Designing a nanobody against a Caudoviricetes C2H2-type domain-containing protein

The target is a C2H2-type domain-containing protein from Caudoviricetes: MSSTTFEASFKEAFKKLLIEEGVQDVDEVVSVEEDTYYSGYCETCYYEEQIVRVHYLDTHGAAQSHAIWDTLSNLINDLLKEWPS

The starting nanobody, numbered sequentially like the target, is: QVQLVESGGGLVQPGGRLRLSCAASGFDISKAFMQWYRQSPGTERELVAAIGSKGNLTDYGDSVKGRFTISRDNAKTTVYLEMNSLKPEDTATYYCSAFIRFHLYWGRGTQVTVSS

In silico complex, binder last:
Amino acid sequence: MSSTTFEASFKEAFKKLLIEEGVQDVDEVVSVEEDTYYSGYCETCYYEEQIVRVHYLDTHGAAQSHAIWDTLSNLINDLLKEWPS
Amino acid sequence: QVQLVESGGGLVQPGGRLRLSCAASGFDISKAFMQWYRQSPGTERELVAAIGSKGNLTDYGDSVKGRFTISRDNAKTTVYLEMNSLKPEDTATYYCSAFIRFHLYWGRGTQVTVSS
Repeated sequence: MSSTTFEASFKEAFKKLLIEEGVQDVDEVVSVEEDTYYSGYCETCYYEEQIVRVHYLDTHGAAQSHAIWDTLSNLINDLLKEWPS
Repeated sequence: QVQLVESGGGLVQPGGRLRLSCAASGFDISKAFMQWYRQSPGTERELVAAIGSKGNLTDYGDSVKGRFTISRDNAKTTVYLEMNSLKPEDTATYYCSAFIRFHLYWGRGTQVTVSS
């Protein structure tokens, strides 16, 4: 195994997740980050949800982003289960 | 070169406490998603705890919620796992892990044994 092969596998896994989410024209995943999405509606409350924001280049070379509704720990752990050591 | 070194493991009685440390070097820890995993022989690797790069987003495995606390000290380039109310089923090798720029790095692990 090598670090280069390992990195490509994570990038491809996140690209696959974007495609499964219905995102069109995905060329290259550039970065991922943990983020908080503020949602919900009420007079005295706001809902905070942890998301993973995936930054990617589309097939036209433009920078885009997409939010996956999950935590980064869950996504990494799920990918590790798919990659038997 | 990235290096993660765990310490603080040992033998402890049920109900006891331990604090694990993960000393990180060779990368900017303030930009890394840090995790603790554990594994016993013959079992699958299990996520124990995770802490976001900013330190305010934490996640825990169901079996350790309320008993374990993950924290980070970026000035000391160290991640901690405070373990309270330890049980025999917590016996495992505990691994520090860093996810940064699509690379997942692992330490060599530290053994925690909970036995009467």

All structures and outcomes here are computed predictions, and none comes from an experiment.

What does the replacement R101G do in the binder's CDR3?

Result: Predicted binding is essentially unchanged. Arginine has no steady contact with the target and glycine only grazes target E7, so the long side chain seems dispensable. The starting design remains the parent sequence, the best so far.

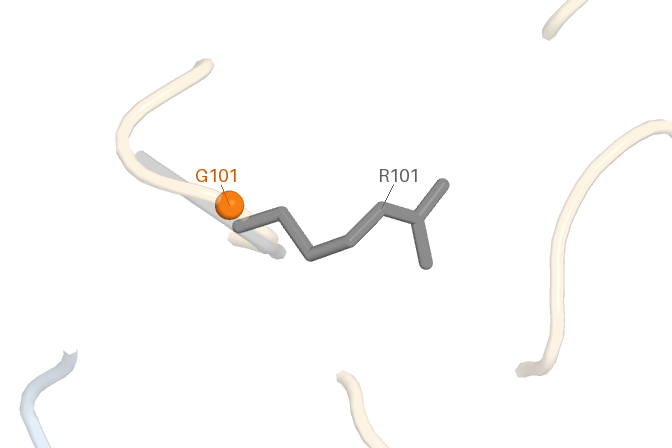
R101G, with the old side chain gray and the new orange; target residues, blue in the close-ups, are too distant to appear here. The close-ups each come from a single predicted structure, whose polar contacts are dashed; some don't hold up in repeat predictions, and the text doesn't count them.

What happens with L57H in CDR2 and F102E in CDR3?

Result: The pair is predicted to weaken binding greatly and is dropped. In the parent, L57 lies against target E34 and Q50, while F102 covers target F10, K11, F14 and V29 through V32. The variant cannot be placed reliably. A charge on that largely nonpolar patch may be costly, though L57H could also contribute.

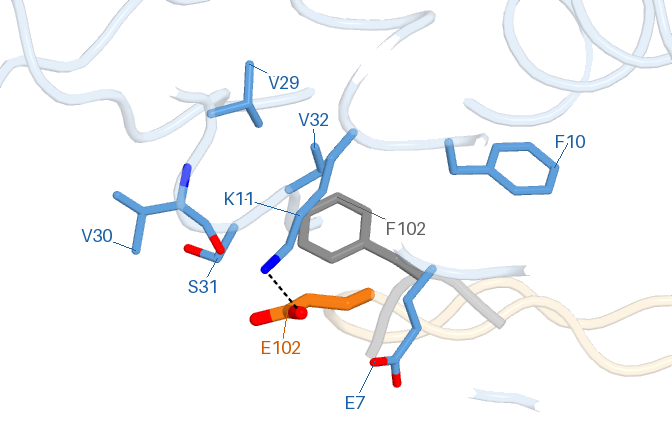
F102E beside target E7, F10, K11 and V29 through V32.

How does F33L in CDR1 fare with R101Y?

Result: Together they are predicted to strengthen binding, and both enter the parent sequence. Leucine keeps phenylalanine's contacts with target L72 and S73 but loses I76, while tyrosine just brushes target E7. Binder L47 now meets target N77, and binder F102 reaches E7. The smaller residue at 33 may let the surfaces settle together, but neither replacement can be credited separately.

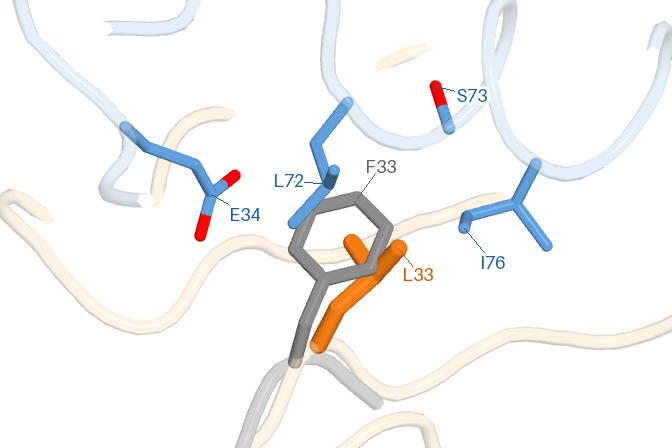
F33L near target E34, L72, S73 and I76.

What about G52A and L57W, both in CDR2?

Result: This combination is predicted to strengthen binding and is carried forward. Alanine, like glycine, hardly reaches target E34. Tryptophan retains leucine's contact with target Q50 and adds T71, so its broad ring plausibly covers more surface, although the two effects are not separated. Binder N56 gains a hydrogen bond to target T36, while binder D59 loses one to S73.

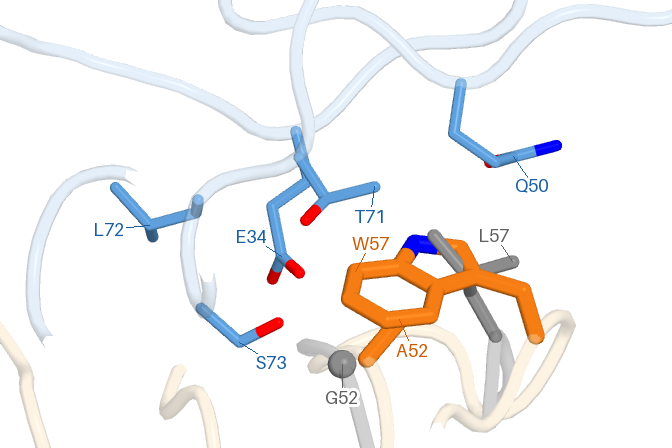
L57W and G52A near target E34, Q50, T71, L72 and S73.

How do W57Q and the CDR3 replacement L104N affect the design?

Result: Binding is predicted to weaken sharply, so the parent stays. W57 rests on target Q50 and T71, and L104 sits against the hydrophobic target residues F10, I76 and L80. With polar amides at both positions, no dependable complex emerges.

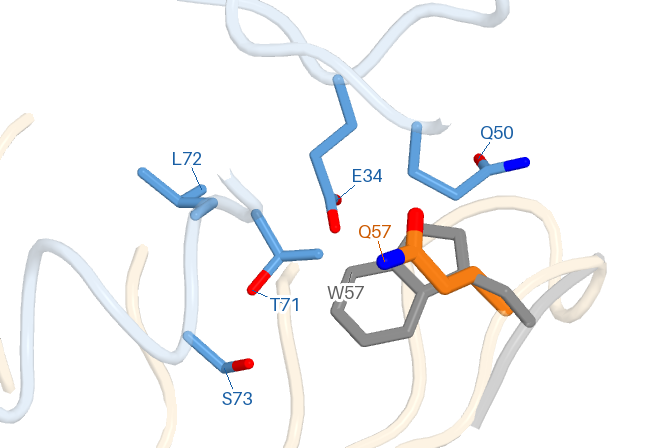
W57Q laid onto the parent's pose, near target Q50 and T71.

What does L104N do alone?

Result: It too is predicted to weaken binding greatly and is discarded. The binding arrangement is again uncertain, so this replacement could by itself account for the previous outcome. Target F10, I76 and L80 suit leucine but offer no side-chain hydrogen bonds, which probably makes an amide costly to bury.

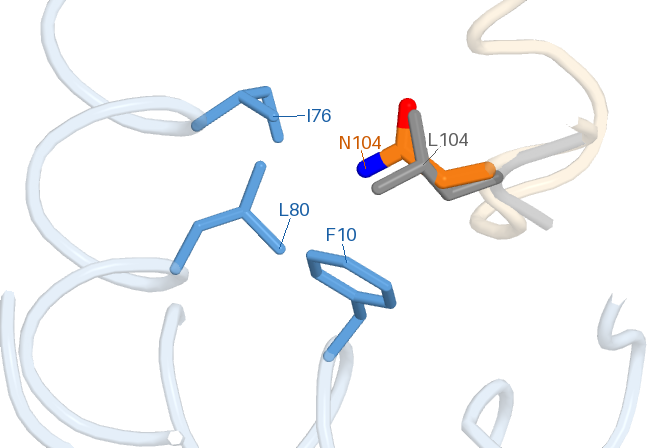
L104N laid onto the parent's pose, beside target F10, I76 and L80.

What follows from F102N and Y105S in CDR3?

Result: The pair is predicted to weaken binding and is not kept. Asparagine gives up much of phenylalanine's packing but still touches target K11 and hydrogen-bonds to the backbone of F10, V30 and V32. Serine skims target F6 and E7, where tyrosine had no steady contact. Binder H103 shifts from target E7 to A8 and S9, binder L104 gains a backbone bond with A8, and the N56 bond to target T36 disappears. The new bonds apparently do not offset the losses.

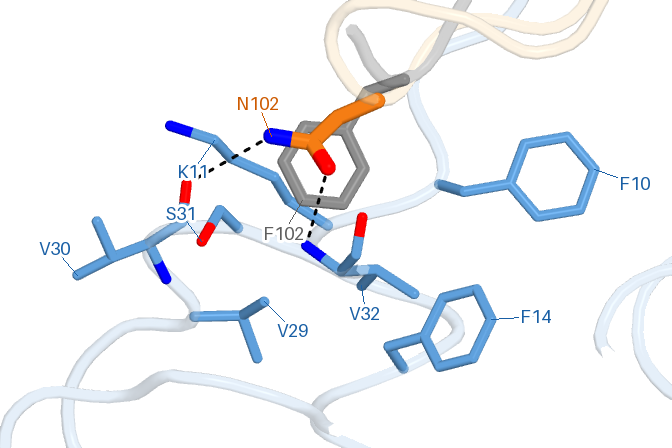
F102N beside target F10, K11, F14 and V29 through V32.

What is the effect of Y101F?

Result: Predicted binding stays about level, and the parent keeps tyrosine. Either ring makes only glancing contact with target E7, suggesting that the hydroxyl contributes little.

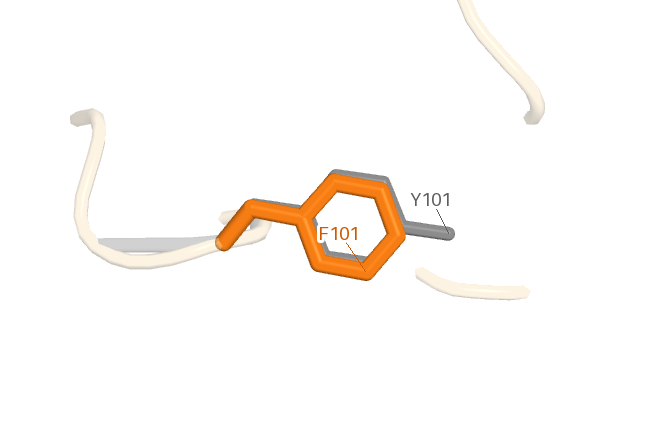
Y101F, with no target residue close enough to be drawn.

How does the design respond to L33M and, in CDR3, F99Y?

Result: These are predicted to weaken binding substantially, and both are dropped. Methionine holds target L72 and S73 but loses E34. Tyrosine meets the same target residues as phenylalanine: F10, L72 and I76. Such similar contacts do not explain the large decline, though a hydroxyl buried among nonpolar side chains is one possible cause.

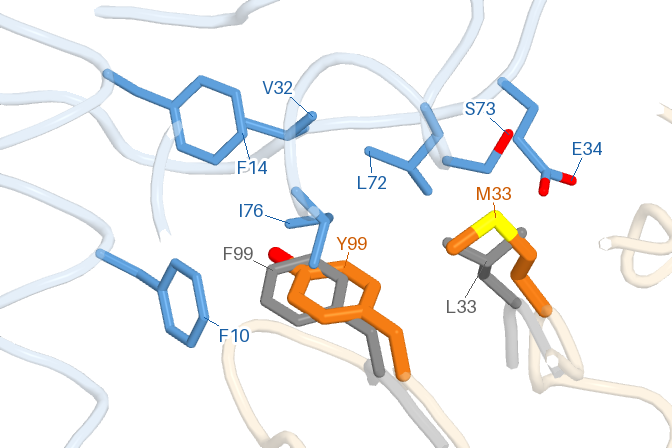
F99Y and L33M near target F10, E34, L72, S73 and I76.

What about S53G in CDR2 with F102W?

Result: Binding is predicted to weaken, leaving the parent in place. Tryptophan preserves phenylalanine's contacts and adds a hydrogen bond to the backbone of target V30. Glycine keeps the backbone bond to target E34 but loses serine's side-chain bond, and binder N56 lets go of target T36. The CDR2 losses may outweigh the gain, or the larger ring may fit less comfortably.

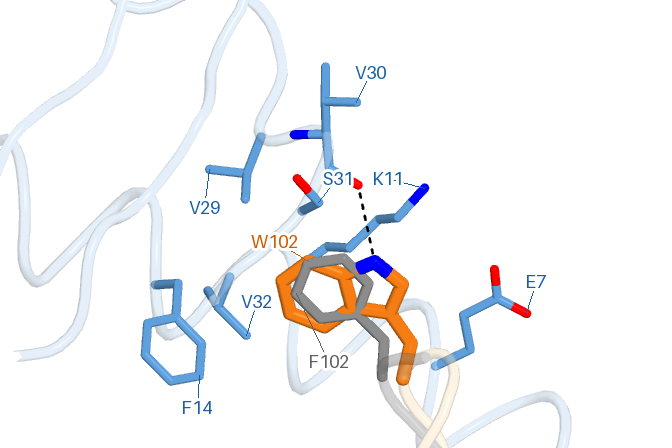
F102W beside target K11, F14 and V29 through V32.

What happens with F99A?

Result: This single replacement is predicted to weaken binding severely and is rejected. No reliable complex is found. A methyl group presumably cannot fill the space that phenylalanine occupies among target F10, L72 and I76.

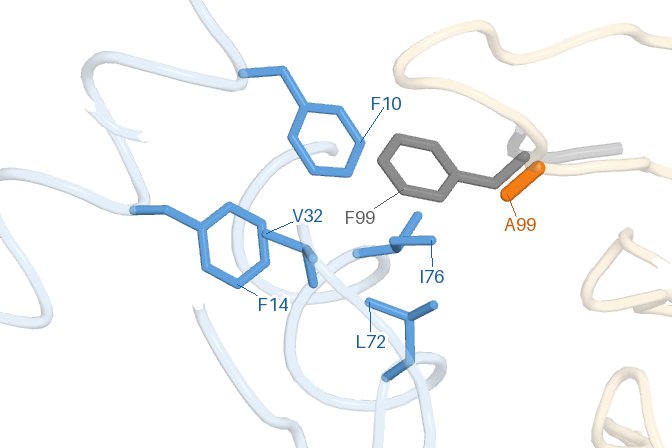
F99A near target F10, F14, V32, L72 and I76.

How do F99L and its CDR3 neighbor H103P fare?

Result: They are predicted to weaken binding greatly, so neither is retained. Besides the hydrophobic contacts of F99, the parent has H103 touching target T4 and hydrogen-bonding to E7. The variant has no well-defined placement. Leucine may underfill the site, or proline may distort the loop.

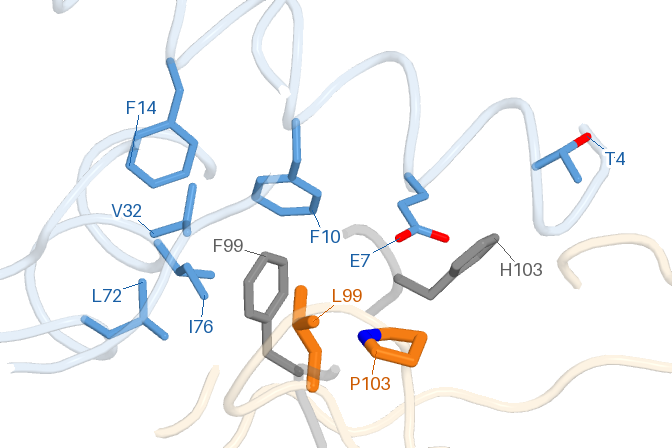
F99L and H103P near target T4, E7, F10, L72 and I76.

What do W57P and H103Q do together?

Result: The pair is predicted to weaken binding and is set aside. Proline still meets target Q50 but loses T71. Glutamine touches target E7 without histidine's hydrogen bond or its contact with T4. Binder D59 regains its bond to target S73 while N56 loses its bond to T36. Reduced contact at either replaced position could be responsible.

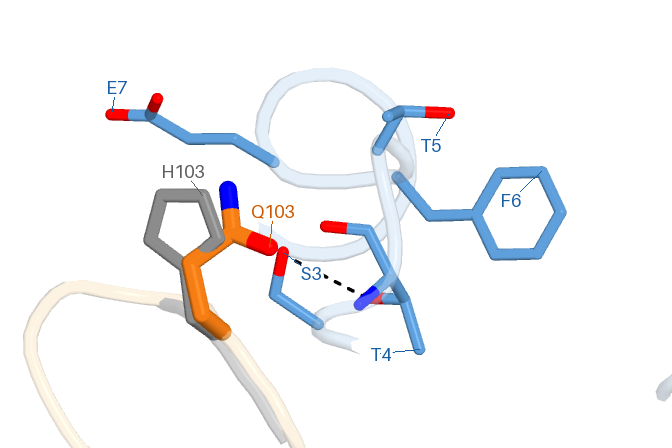
H103Q beside target S3 through E7.

What comes of combining S53L and L104E?

Result: Predicted binding weakens sharply, and the parent is unchanged. The variant cannot be positioned with confidence. Leucine cannot make serine's side-chain hydrogen bond to target E34, and glutamate would bring a charge to target F10, I76 and L80. The latter echoes L104N, though both replacements may matter.

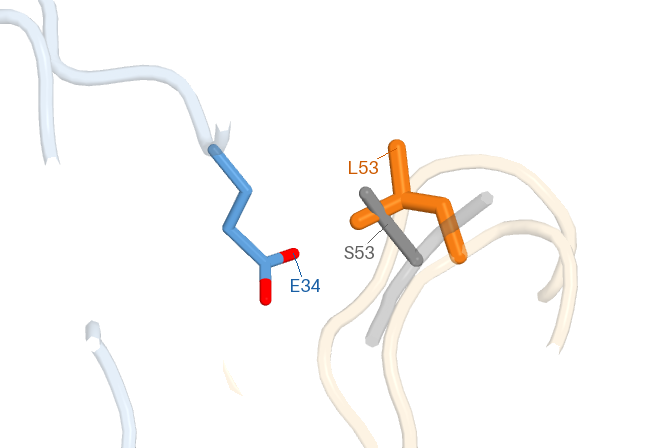
S53L laid onto the parent's pose, beside target E34.

And F102G with L104H?

Result: These are predicted to weaken binding greatly and are discarded. No trustworthy arrangement emerges. Glycine removes the ring covering target F10, K11, F14 and V29 through V32, while histidine puts a polar group where leucine meets target F10, I76 and L80. Either change could be the cause.

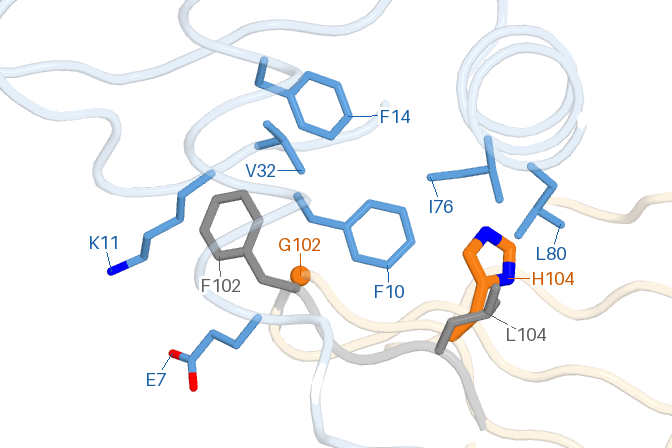
F102G and L104H laid onto the parent's pose, near target F10, K11, F14, I76 and L80.

What does L33Q do?

Result: It is predicted to weaken binding, so leucine stays. Glutamine keeps target L72 and S73 but loses E34, and the design declines even though binder Y37 and D59 gain hydrogen bonds to target N77 and S73, respectively. A nonpolar side chain probably suits the spot beside L72 better.

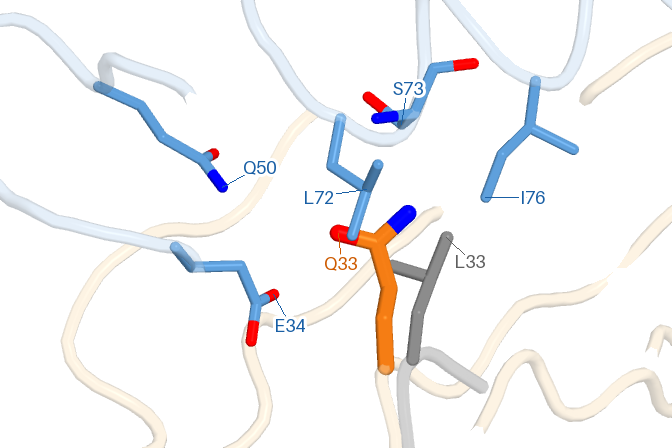
L33Q near target E34, Q50, L72, S73 and I76.

How does F102T fare?

Result: It is predicted to strengthen binding and joins the parent sequence. Threonine trades the ring's broad coverage for contacts with target K11 and S31 and a backbone-to-backbone hydrogen bond with F10. Binder L4 gains a hydrogen bond to target T5, and binder Q35 and W57 engage target S73, while N56 loses target T36 and W106 loses L80.

Threonine's branched side chain favors extended backbones, which may help CDR3 lie along the target's strand. The F10 bond is unlikely to be the whole explanation, since the asparagine variant, which also carried Y105S, formed it too.

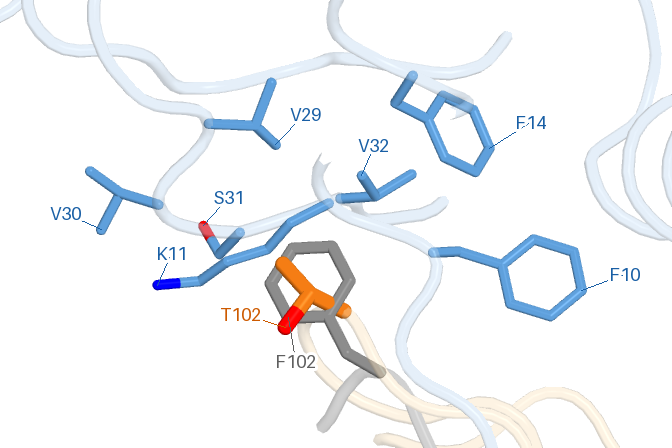
F102T beside target F10, K11, F14 and V29 through V32.

What happens with Y101I and Y105K?

Result: Together they are predicted to weaken binding greatly, and neither is adopted. In this parent, Y101 makes a backbone bond with target V32, which isoleucine keeps while adding contact with S31. Lysine forms a salt bridge with target E7 but loses tyrosine's contact with T5. Binder W106 regains target L80, but the hydrogen bonds from binder L4 to target T5 and from T102 to F10 vanish, as does the H103 contact with A8. The salt bridge seemingly cannot compensate for a loosened fit along the strand.

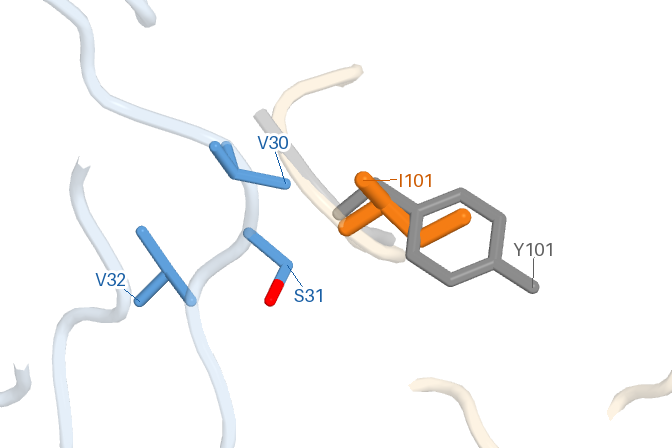
Y101I beside target V30, S31 and V32.

The best design overall carries F33L, G52A, L57W, R101Y and F102T. It has a confidently modelled interface and is predicted to bind far more strongly than the start.

Its sequence is: QVQLVESGGGLVQPGGRLRLSCAASGFDISKALMQWYRQSPGTERELVAAIASKGNWTDYGDSVKGRFTISRDNAKTTVYLEMNSLKPEDTATYYCSAFIYTHLYWGRGTQVTVSS

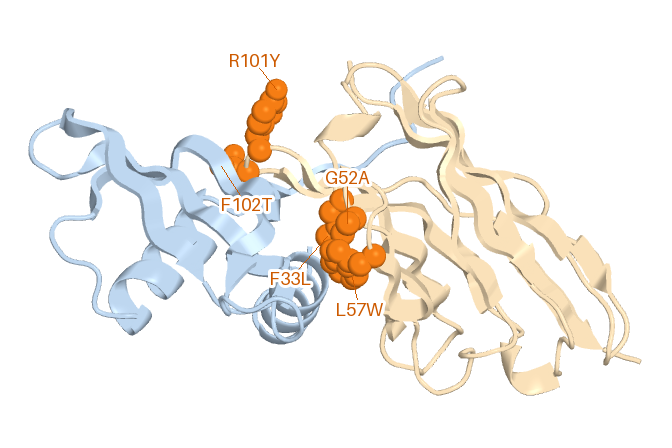
The final complex, with the target pale blue, the binder pale orange and side chains that differ from the start shown as orange spheres.

The predictions favor a binder that covers the target's hydrophobic patch at F10, L72, I76 and L80, using phenylalanine at binder position 99 and leucine at 104. Alongside, binder T102, L104, W106 and R108 pair their backbones with target F10, A8, F6 and T4, respectively, and binder Y101 pairs with target V32. Position 102 does best with a small, branched threonine, despite the ring's wider contacts.

Around this core, the models favor leucine at binder position 33 beside target L72, serine at 53 to hydrogen-bond with target E34, and tryptophan at 57 over target Q50, T71 and S73, although the evidence for the last two comes from paired replacements. They disfavor shrinking F99, putting polar residues at 33 or 104, and gaining a salt bridge at the expense of backbone pairing.